# Reading a Binder Interface, One Edit at a Time

The target is Rab-GAP TBC domain-containing protein.

Target sequence: MIRNIEADSFWCMSKLLDGIQDNYTFAQPGIQNKVKALEELVSRIDEDIHGHFKKYEVEYLQFAFRWMNNLLMRELPLRCTIRLWDTYQVEPTEGFSHFHLYVCAAFLIEWRKEILSMVDFQGLLMLLQNLPTIHWGNEEVGLLLAEAYRLKYMFADAPNHYKR

Starting binder, the first template: SRPIRYFRGLESLFDRLLERIENSDLSPEEKIERMIRAMSAFTDKVLRILMAADDEDKKEILRQFFRARRKFFRIFFRVLKQYL

The predicted pose of the binder on its target:
């Protein structure tokens, strides 16, 4: 179907571009805040991963700046990226930027076993910068999105950070 | 300042690379792959500059980087529409 994209699908991609431009028009420090939000979120979801990063002195910024800035285009096969971005366009709540935070958290947690198996800084950072997604397709993207929705439901309105 | 001048040099090289890719005889798919790699490399280099820069330079470099990113996505989606 992507090989025979309809005109409406091209319009959807153009609207994604408009949304990207609008979100970043004012050179906001939003990316650094989003990376910080990812770190806080992961520390609540999976303290073993978070503790592992602290133990080996990996900073979230070292891998997640690219994830946030480029909407995972480098991390996923092109067809997976397009599928992900199409979902962002139909997401009805709070815009795609907020949902992308939970997609990045789900993406990180997908690799929990591999992350915890790396026991030095260089190996861990190399893994995070080259997560092995070459064979991902529709099934893997569907599972990623399902997990992102689950995390959003579980953590977006948590009463504890006063609405946490 | 030195970090800002370094960024401007990187941006100039990146802009010329994007122009060469877009105007090349490569297939749209090949253009997209090269654009993704170029943007990723540019982003990684910018992060290194940001981590070494003081707060005033960080703000300015980020402002210029986001402007470059808007230009990138405009070009990238133009090519992507040809692929799709």
């Amino acid at each position: 179907m992507i090989r025979n994209i309809e005109a409406d699908s091209f319009w959807c991609m153009s609207k994604l571009l408009d949304g990207i431009q609008d979100n970043y028009t004012f050179a906001q420090p939003g990316i650094q805040n989003k990376v910080k939000a990812l770190e806080e979120l992961v520390s609540r979801i999976d303290e073993d991963i978070h503790g592992h990063f602290k133990k080996y002195e990996v900073e979230y910024l070292q891998f997640a700046f690219r994830w946030m800035n480029n909407l995972l285009m480098r991390e996923l096969p092109l067809r997976c990226t397009i599928r992900l971005w199409d979902t962002y366009q139909v997401e009805p709540t709070e815009g795609f930027s907020h949902f992308h935070l939970y997609v990045c958290a789900a993406f990180l947690i997908e690799w929990r076993k591999e992350i915890l198996s790396m026991v030095d800084f260089q190996g861990l950072l190399m893994l995070l910068q080259n997560l092995p997604t070459i064979h991902w397709g529709n099934e893997e993207v569907g599972l990623l999105l399902a997990e992102a929705y689950r995390l959003k439901y579980m953590f977006a309105d948590a009463p504890n950070h006063y609405k946490r | 300042s030195r970090p800002i001048r370094y960024f401007r040099g990187l941006e100039s090289l990146f802009d010329r690379l994007l122009e060469r890719i877009e105007n090349s005889d490569l297939s749209p798919e090949e253009k997209i792959e090269r654009m993704i790699r170029a943007m990723s490399a540019f982003t990684d280099k910018v992060l290194r500059i940001l981590m070494a820069a003081d707060d005033e330079d960080k703000k300015e470099i980020l402002r210029q980087f986001f402007r470059a990113r808007r230009k990138f996505f405009r070009i990238f989606f133009r090519v992507l529409k040809q692929y799709l």

Every structure and binding outcome below is computed from models, and none has been tested at the bench.

## Step 1: p.Ile36Met/p.Phe76Met

Against the template, p.Ile36Met/p.Phe76Met likely loses on binding. Ile36, in the binder's helix 2, rests against target Met73 and Arg74; Met36 keeps only Met73. Phe76, in helix 3, touches target Met73 and Trp85; Met76 keeps only Trp85. Binder Glu33 gains a salt bridge with target Arg74, but that doesn't appear to compensate. Perhaps flexible methionines fill this greasy patch less firmly than a branched and an aromatic side chain, though the pair can't be separated. The template stays as it was.

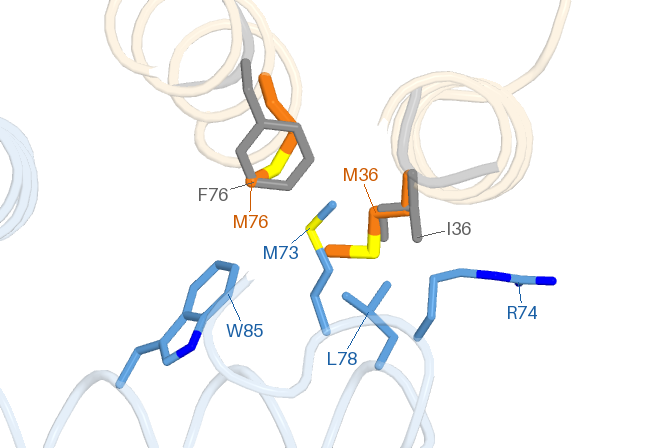
Close-up of p.Ile36Met/p.Phe76Met near target Met73, Arg74, Leu78 and Trp85, with the old side chains gray, the new ones orange and the target's residues blue. In every panel, a dashed line is a polar contact in that particular model; a bond that most other predictions lack is treated as absent in the text.

## Step 2: p.Thr43Tyr/p.Arg69Gln

The predicted binding outcome for p.Thr43Tyr/p.Arg69Gln, with the template as the point of comparison, is a loss, and a large one. In helix 2, Thr43 sits against target Phe65 and Arg66 and hydrogen-bonds to Asn70. Tyr43 touches all three and Asn69 too, but the hydrogen bond is gone. In helix 3, Gln69 still reaches target Tyr24 and Asn69, now hydrogen-bonding to Tyr24 instead of Asn69. Tyrosine may be too bulky for threonine's place, but the contacts alone don't account for so large a drop. The template is unchanged.

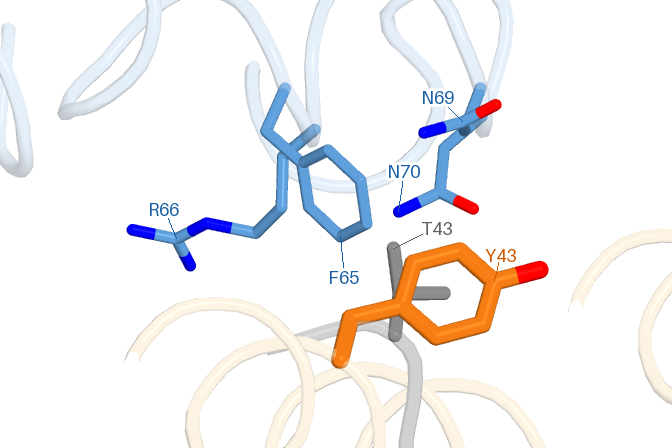
Close-up of p.Thr43Tyr beside target Phe65, Arg66, Asn69 and Asn70.

## Step 3: p.Asp44Tyr/p.Arg70Ser

The p.Asp44Tyr/p.Arg70Ser variant is a predicted drop; it is expected to bind the target far worse. In the template, Asp44 on helix 2 forms a salt bridge with target Arg66. Arg70 on helix 3 is only peripheral, grazing Gln21, Tyr24 and Thr25. The variant can't be placed reliably on the target, so its new contacts are unknown. Still, tyrosine has no negative charge to offer Arg66, which plausibly contributes to the loss. The template carries on without these edits.

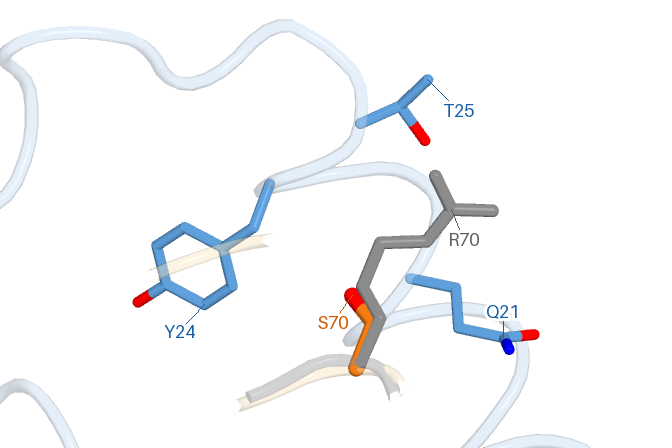
Close-up of p.Arg70Ser, with the variant laid onto the earlier design's pose, near target Gln21, Tyr24 and Thr25.

## Step 4: p.Ile36Met/p.Phe73Ile

Predicted affinity class for p.Ile36Met/p.Phe73Ile: severely compromised. Ile36 touches target Met73 and Arg74 from helix 2, while Phe73 reaches the same Met73 from helix 3. With both changed, the model finds no dependable binding pose, so there are no new contacts to compare. Isoleucine is smaller than phenylalanine and lacks its aromatic ring, so it may cover Met73 less well. Which edit matters more remains open, and the template is kept.

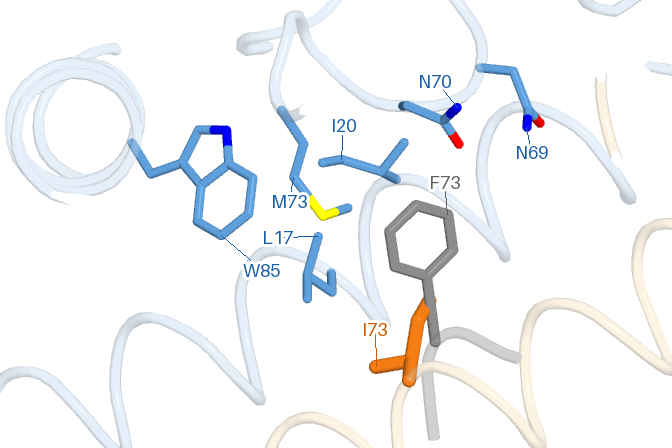
Close-up of p.Phe73Ile near target Leu17, Ile20, Asn69, Asn70, Met73 and Trp85.

## Step 5: p.Thr43Gln/p.Asp44Trp

Against the template, p.Thr43Gln/p.Asp44Trp likely loses on binding, by a wide margin. These neighbors on helix 2 do different jobs: Thr43 nestles against target Phe65 and Arg66 and hydrogen-bonds to Asn70, while Asp44 pairs its charge with Arg66. The variant's placement is too uncertain to show what replaces those contacts. Tryptophan, like the tyrosine tried earlier at position 44, is uncharged and can't restore the salt bridge. The template stands.

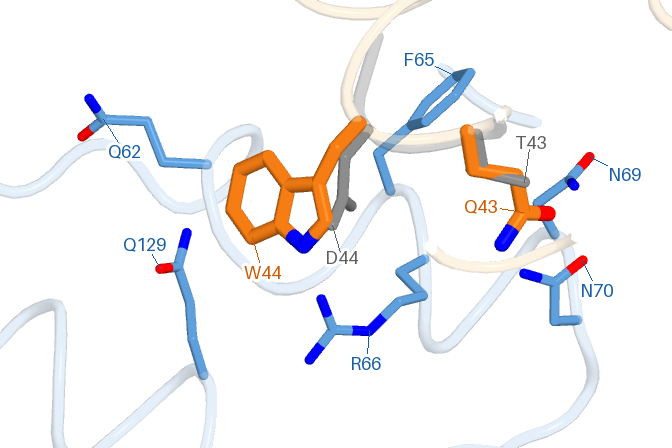
Close-up of p.Thr43Gln/p.Asp44Trp, with the variant laid onto the earlier design's pose, near target Gln62, Phe65, Arg66, Asn69, Asn70 and Gln129.

## Step 6: p.Arg69Tyr/p.Phe77Leu

The predicted binding outcome for p.Arg69Tyr/p.Phe77Leu, relative to the template, is a wash. On helix 3, Arg69 gives up its contact with target Tyr24; Tyr69 instead touches Ile20 and hydrogen-bonds to the backbone of Asn69. Phe77 spans Met13, Leu17, Ile20 and Trp85, whereas the smaller Leu77 keeps only Met13. The whole pose shifts, bringing binder Leu62 and Phe65 against target Tyr24 and Phe66 against Gln21. Those new contacts may offset the losses. The template does not change.

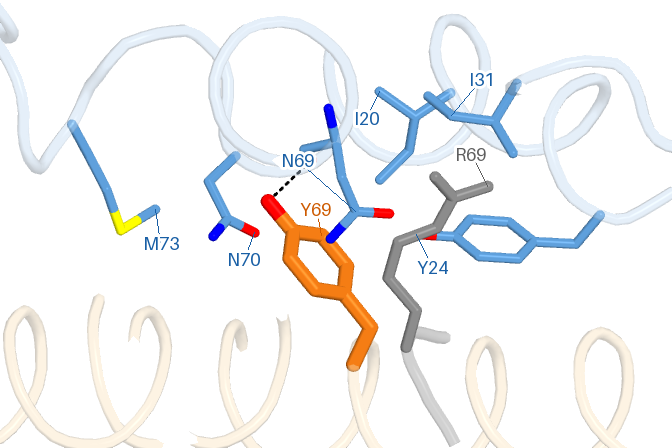
Close-up of p.Arg69Tyr near target Ile20, Tyr24, Ile31, Asn69, Asn70 and Met73.

## Step 7: p.Phe66Asn/p.Phe76Tyr

The p.Phe66Asn/p.Phe76Tyr variant is predicted to bring no gain and no loss. Phe66, on helix 3, only brushes target Ile31 and Asn69 in the template; Asn66 settles against Tyr24 instead. Further along the helix, Tyr76 keeps both of Phe76's partners, Met73 and Trp85. Tyrosine retains the aromatic ring, which plausibly explains why those contacts survive. With no predicted advantage, the pair isn't carried forward.

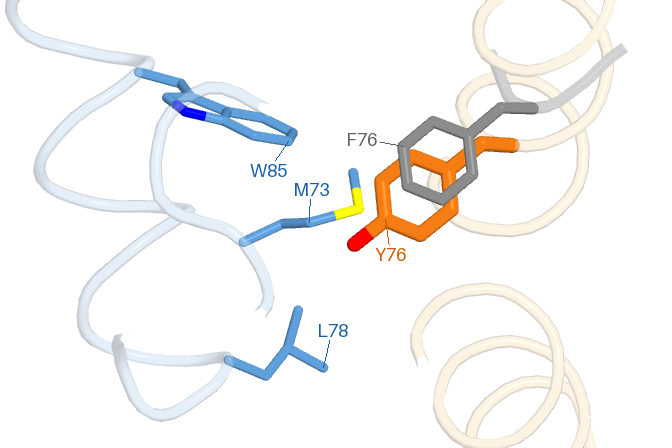
Close-up of p.Phe76Tyr near target Met73, Leu78 and Trp85.

## Step 8: p.Ser40Ala

Predicted affinity class for p.Ser40Ala: unaltered. Ser40 lies on helix 2 against target Arg74, and Ala40 keeps that contact. Elsewhere, binder Lys81 loses its touch on target Phe10. Serine forms no hydrogen bond here in the template, so removing its hydroxyl probably costs little. The serine remains in the template.

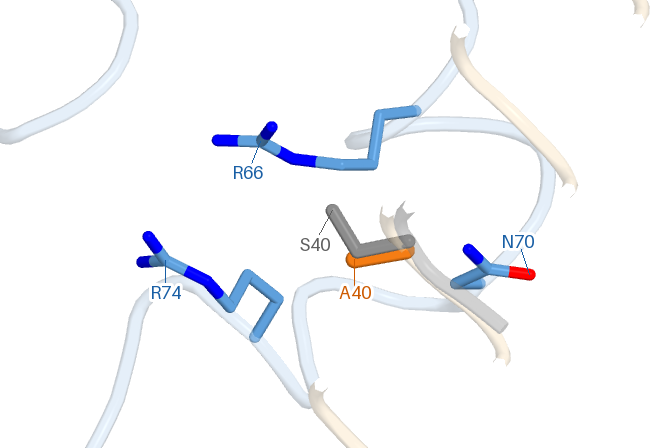
Close-up of p.Ser40Ala near target Arg66, Asn70 and Arg74.

## Step 9: p.Lys59Arg/p.Phe66Tyr

Against the template, p.Lys59Arg/p.Phe66Tyr likely wins on binding. Both positions are on helix 3. Residue 59 has no steady contact with the target before or after, and its positive charge is preserved. Phe66 only skims target Ile31 and Asn69, while Tyr66 rests on Tyr24 and Ile31 and hydrogen-bonds to the backbone of Ile31. A ring that also carries a polar hydroxyl seems to suit this edge, although the two edits were not tested apart. Both enter the new template.

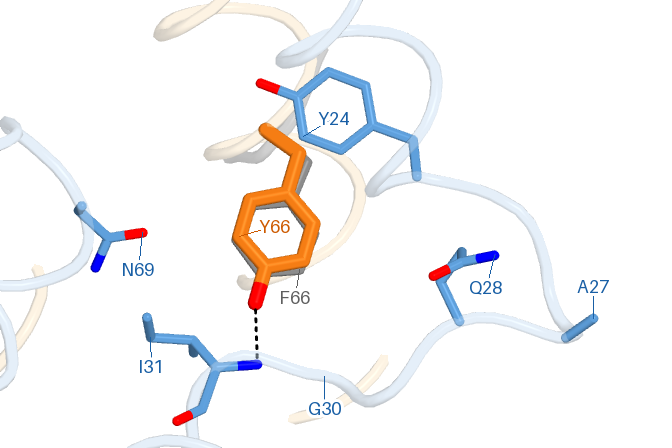
Close-up of p.Phe66Tyr near target Tyr24, Ala27, Gln28, Gly30, Ile31 and Asn69.

## Step 10: p.Phe65Tyr

The predicted binding outcome for p.Phe65Tyr, with the updated template as the point of comparison, is a gain. Binder residue 65, next to the new Tyr66 on helix 3, touches target Phe65 and Asn69 both before and after. Around it, binder Tyr66 picks up target Asn69 and Phe77 picks up Ile20, while Phe73 loses Asn70. Tyrosine keeps the ring for Phe65 and adds polarity near Asn69, a plausible but unproven reason for the improvement. Tyr65 joins Arg59 and Tyr66 in the template.

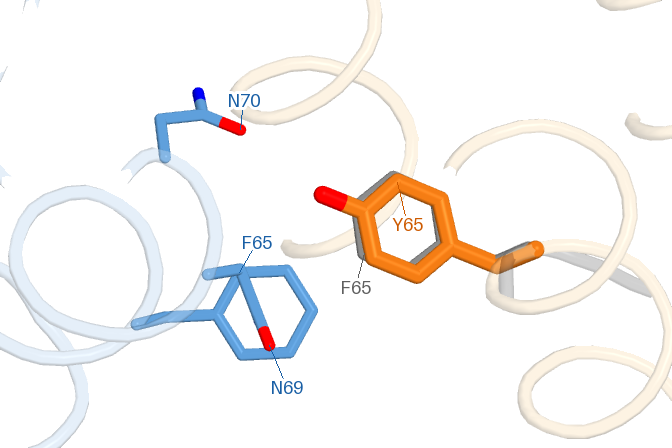
Close-up of p.Phe65Tyr near target Phe65, Asn69 and Asn70.

## Step 11: p.Ser40Lys/p.Arg69Gln

The p.Ser40Lys/p.Arg69Gln variant is a predicted drop, expected to bind the target far worse. Lys40 still touches target Arg74 from helix 2, but now sets one positive charge close to another. On helix 3, Gln69 keeps a hydrogen bond to the backbone of target Asn69 while losing Arg69's packing against Tyr24 and Asn69. Charge repulsion at Arg74 is a likely contributor, though the glutamine may share the blame. The template holds.

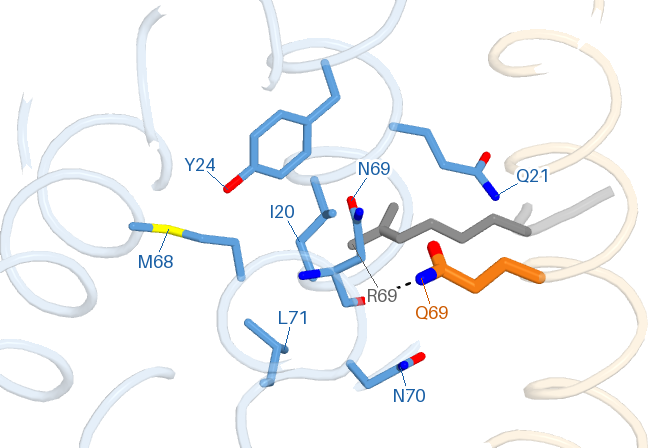
Close-up of p.Arg69Gln near target Ile20, Gln21, Tyr24, Met68, Asn69, Asn70 and Leu71.

## Step 12: p.Arg74Lys/p.Phe77Asp

Predicted affinity class for p.Arg74Lys/p.Phe77Asp: unaltered. Binder residue 74, on helix 3, has no steady target contact with either side chain. Phe77 touches target Met13, Leu17, Ile20 and Trp85, whereas Asp77 retains only Met13. A charged side chain looks out of place among such greasy partners, so the tie is surprising. Binder Phe73 now reaches Met13 and Leu17, and Leu80 reaches Trp11, which may make up the difference. Neither edit is kept.

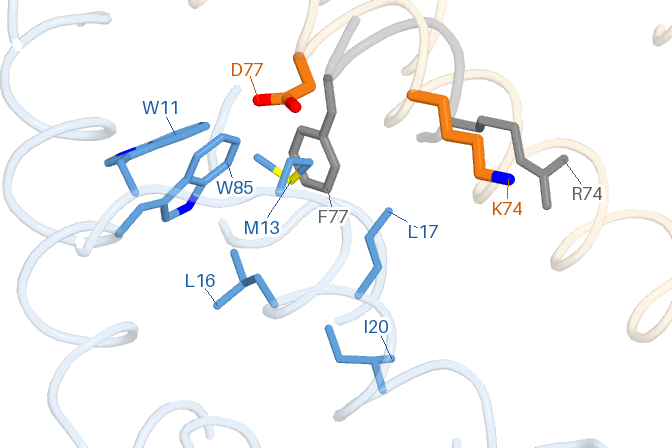
Close-up of p.Arg74Lys/p.Phe77Asp near target Trp11, Met13, Leu16, Leu17, Ile20 and Trp85.

## Step 13: p.Arg63Tyr/p.Leu80Arg

Against the template, p.Arg63Tyr/p.Leu80Arg likely loses on binding, and heavily. Both edits are on helix 3. Arg63 has no steady target contact, and Tyr63 only grazes Tyr24. Leu80 lightly touches Met13 and Ile82; Arg80 forms a salt bridge with target Asp86. The pose shifts, however, and helix 2 loses Ile32's contact with Leu78, Ile36's with Arg74 and Met39's with Asn70. One new charge pair may not repay that disruption. The template is retained.

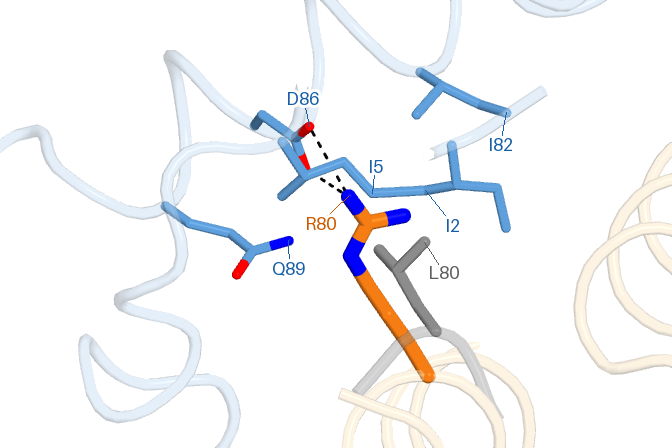
Close-up of p.Leu80Arg, with the old binder laid onto the new pose, near target Ile2, Ile5, Ile82, Asp86 and Gln89.

## Step 14: p.Ile32Leu

The predicted binding outcome for p.Ile32Leu, judged against the template, is a wash. Ile32, on helix 2, sits against target Leu78, and Leu32 does the same. Binder Tyr83 also gains a hydrogen bond to target Arg79, with no clear predicted benefit. The two side chains are similar in size and equally greasy, which fits the tie. Ile32 stays.

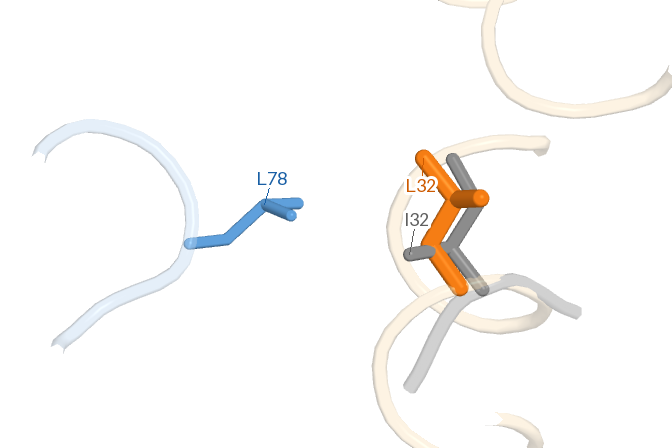
Close-up of p.Ile32Leu near target Leu78.

## Step 15: p.Asp44Glu

The p.Asp44Glu variant is predicted to give no gain and no loss. Glu44 preserves Asp44's salt bridge from helix 2 to target Arg66. The longer acid carries the same negative charge, probably the feature that matters most here. Asp44 remains in the template.

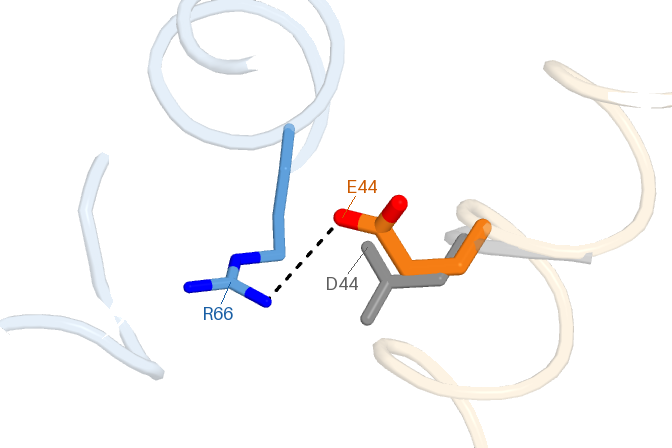
Close-up of p.Asp44Glu near target Arg66.

## Step 16: p.Leu47Phe

Predicted affinity class for p.Leu47Phe: unaltered. Leu47, on helix 2, rests on target Leu61, Gln62 and Phe65, and Phe47 keeps all three. Binder Thr43 also gains packing against Asn70. This spot seems to accept either greasy side chain, with no evident reward for the larger ring. Leu47 stays.

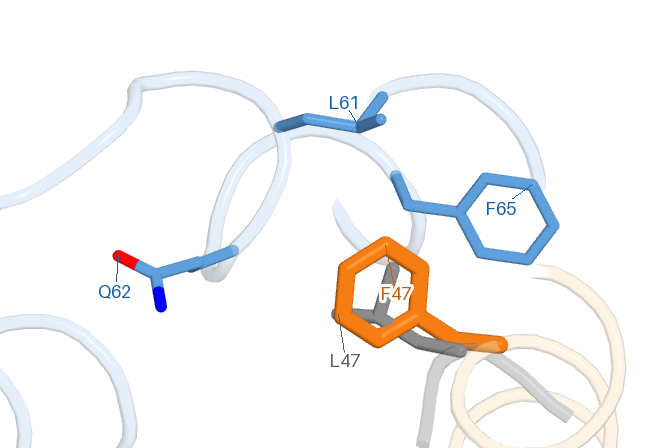
Close-up of p.Leu47Phe near target Leu61, Gln62 and Phe65.

## The final design

The best design is the template from step 10: the starting binder with p.Lys59Arg/p.Phe65Tyr/p.Phe66Tyr. It is predicted to bind far better than the start.

Final binder: SRPIRYFRGLESLFDRLLERIENSDLSPEEKIERMIRAMSAFTDKVLRILMAADDEDKREILRQYYRARRKFFRIFFRVLKQYL

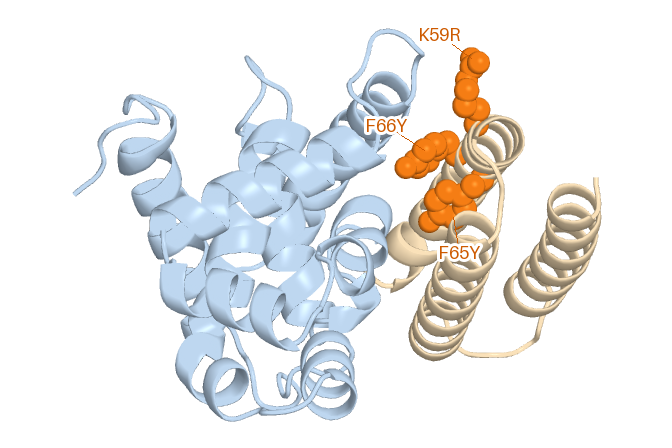
The whole final complex, with the target pale blue, the binder pale orange and the side chains that differ from the start shown as orange spheres.

## What this target wants from a binder

The predictions favor two cooperating helices. On helix 2, positions 32 and 47 want greasy side chains against target Leu78 and the Leu61–Phe65 area; isoleucine or leucine serves at 32, leucine or phenylalanine at 47. Position 44 wants an acid facing Arg66: aspartate and glutamate tie, while both variants with an uncharged aromatic there fare far worse, each alongside a second edit. Threonine is the safest choice at 43, since tyrosine and glutamine both appear in losing pairs. Near Arg74, small serine or alanine works at 40, and added positive charge is best avoided.

On helix 3, tyrosine is favored at 65 and 66, where aromatic surface meets polar groups. The case is cleaner at 65, which was tested alone. Aromatic residues also look sensible at 73 and 76 around Met73 and Trp85, though the evidence against isoleucine and methionine comes from pairs. Position 77 is less clear: phenylalanine makes broad greasy contacts, yet leucine and aspartate both appear in ties. Arginine remains a reasonable choice at 69, where glutamine appears only in losing pairs but tyrosine in a tie.

The broader caution is to weigh any new contact against the pose it disturbs: an added salt bridge or extra packing doesn't guarantee better predicted binding.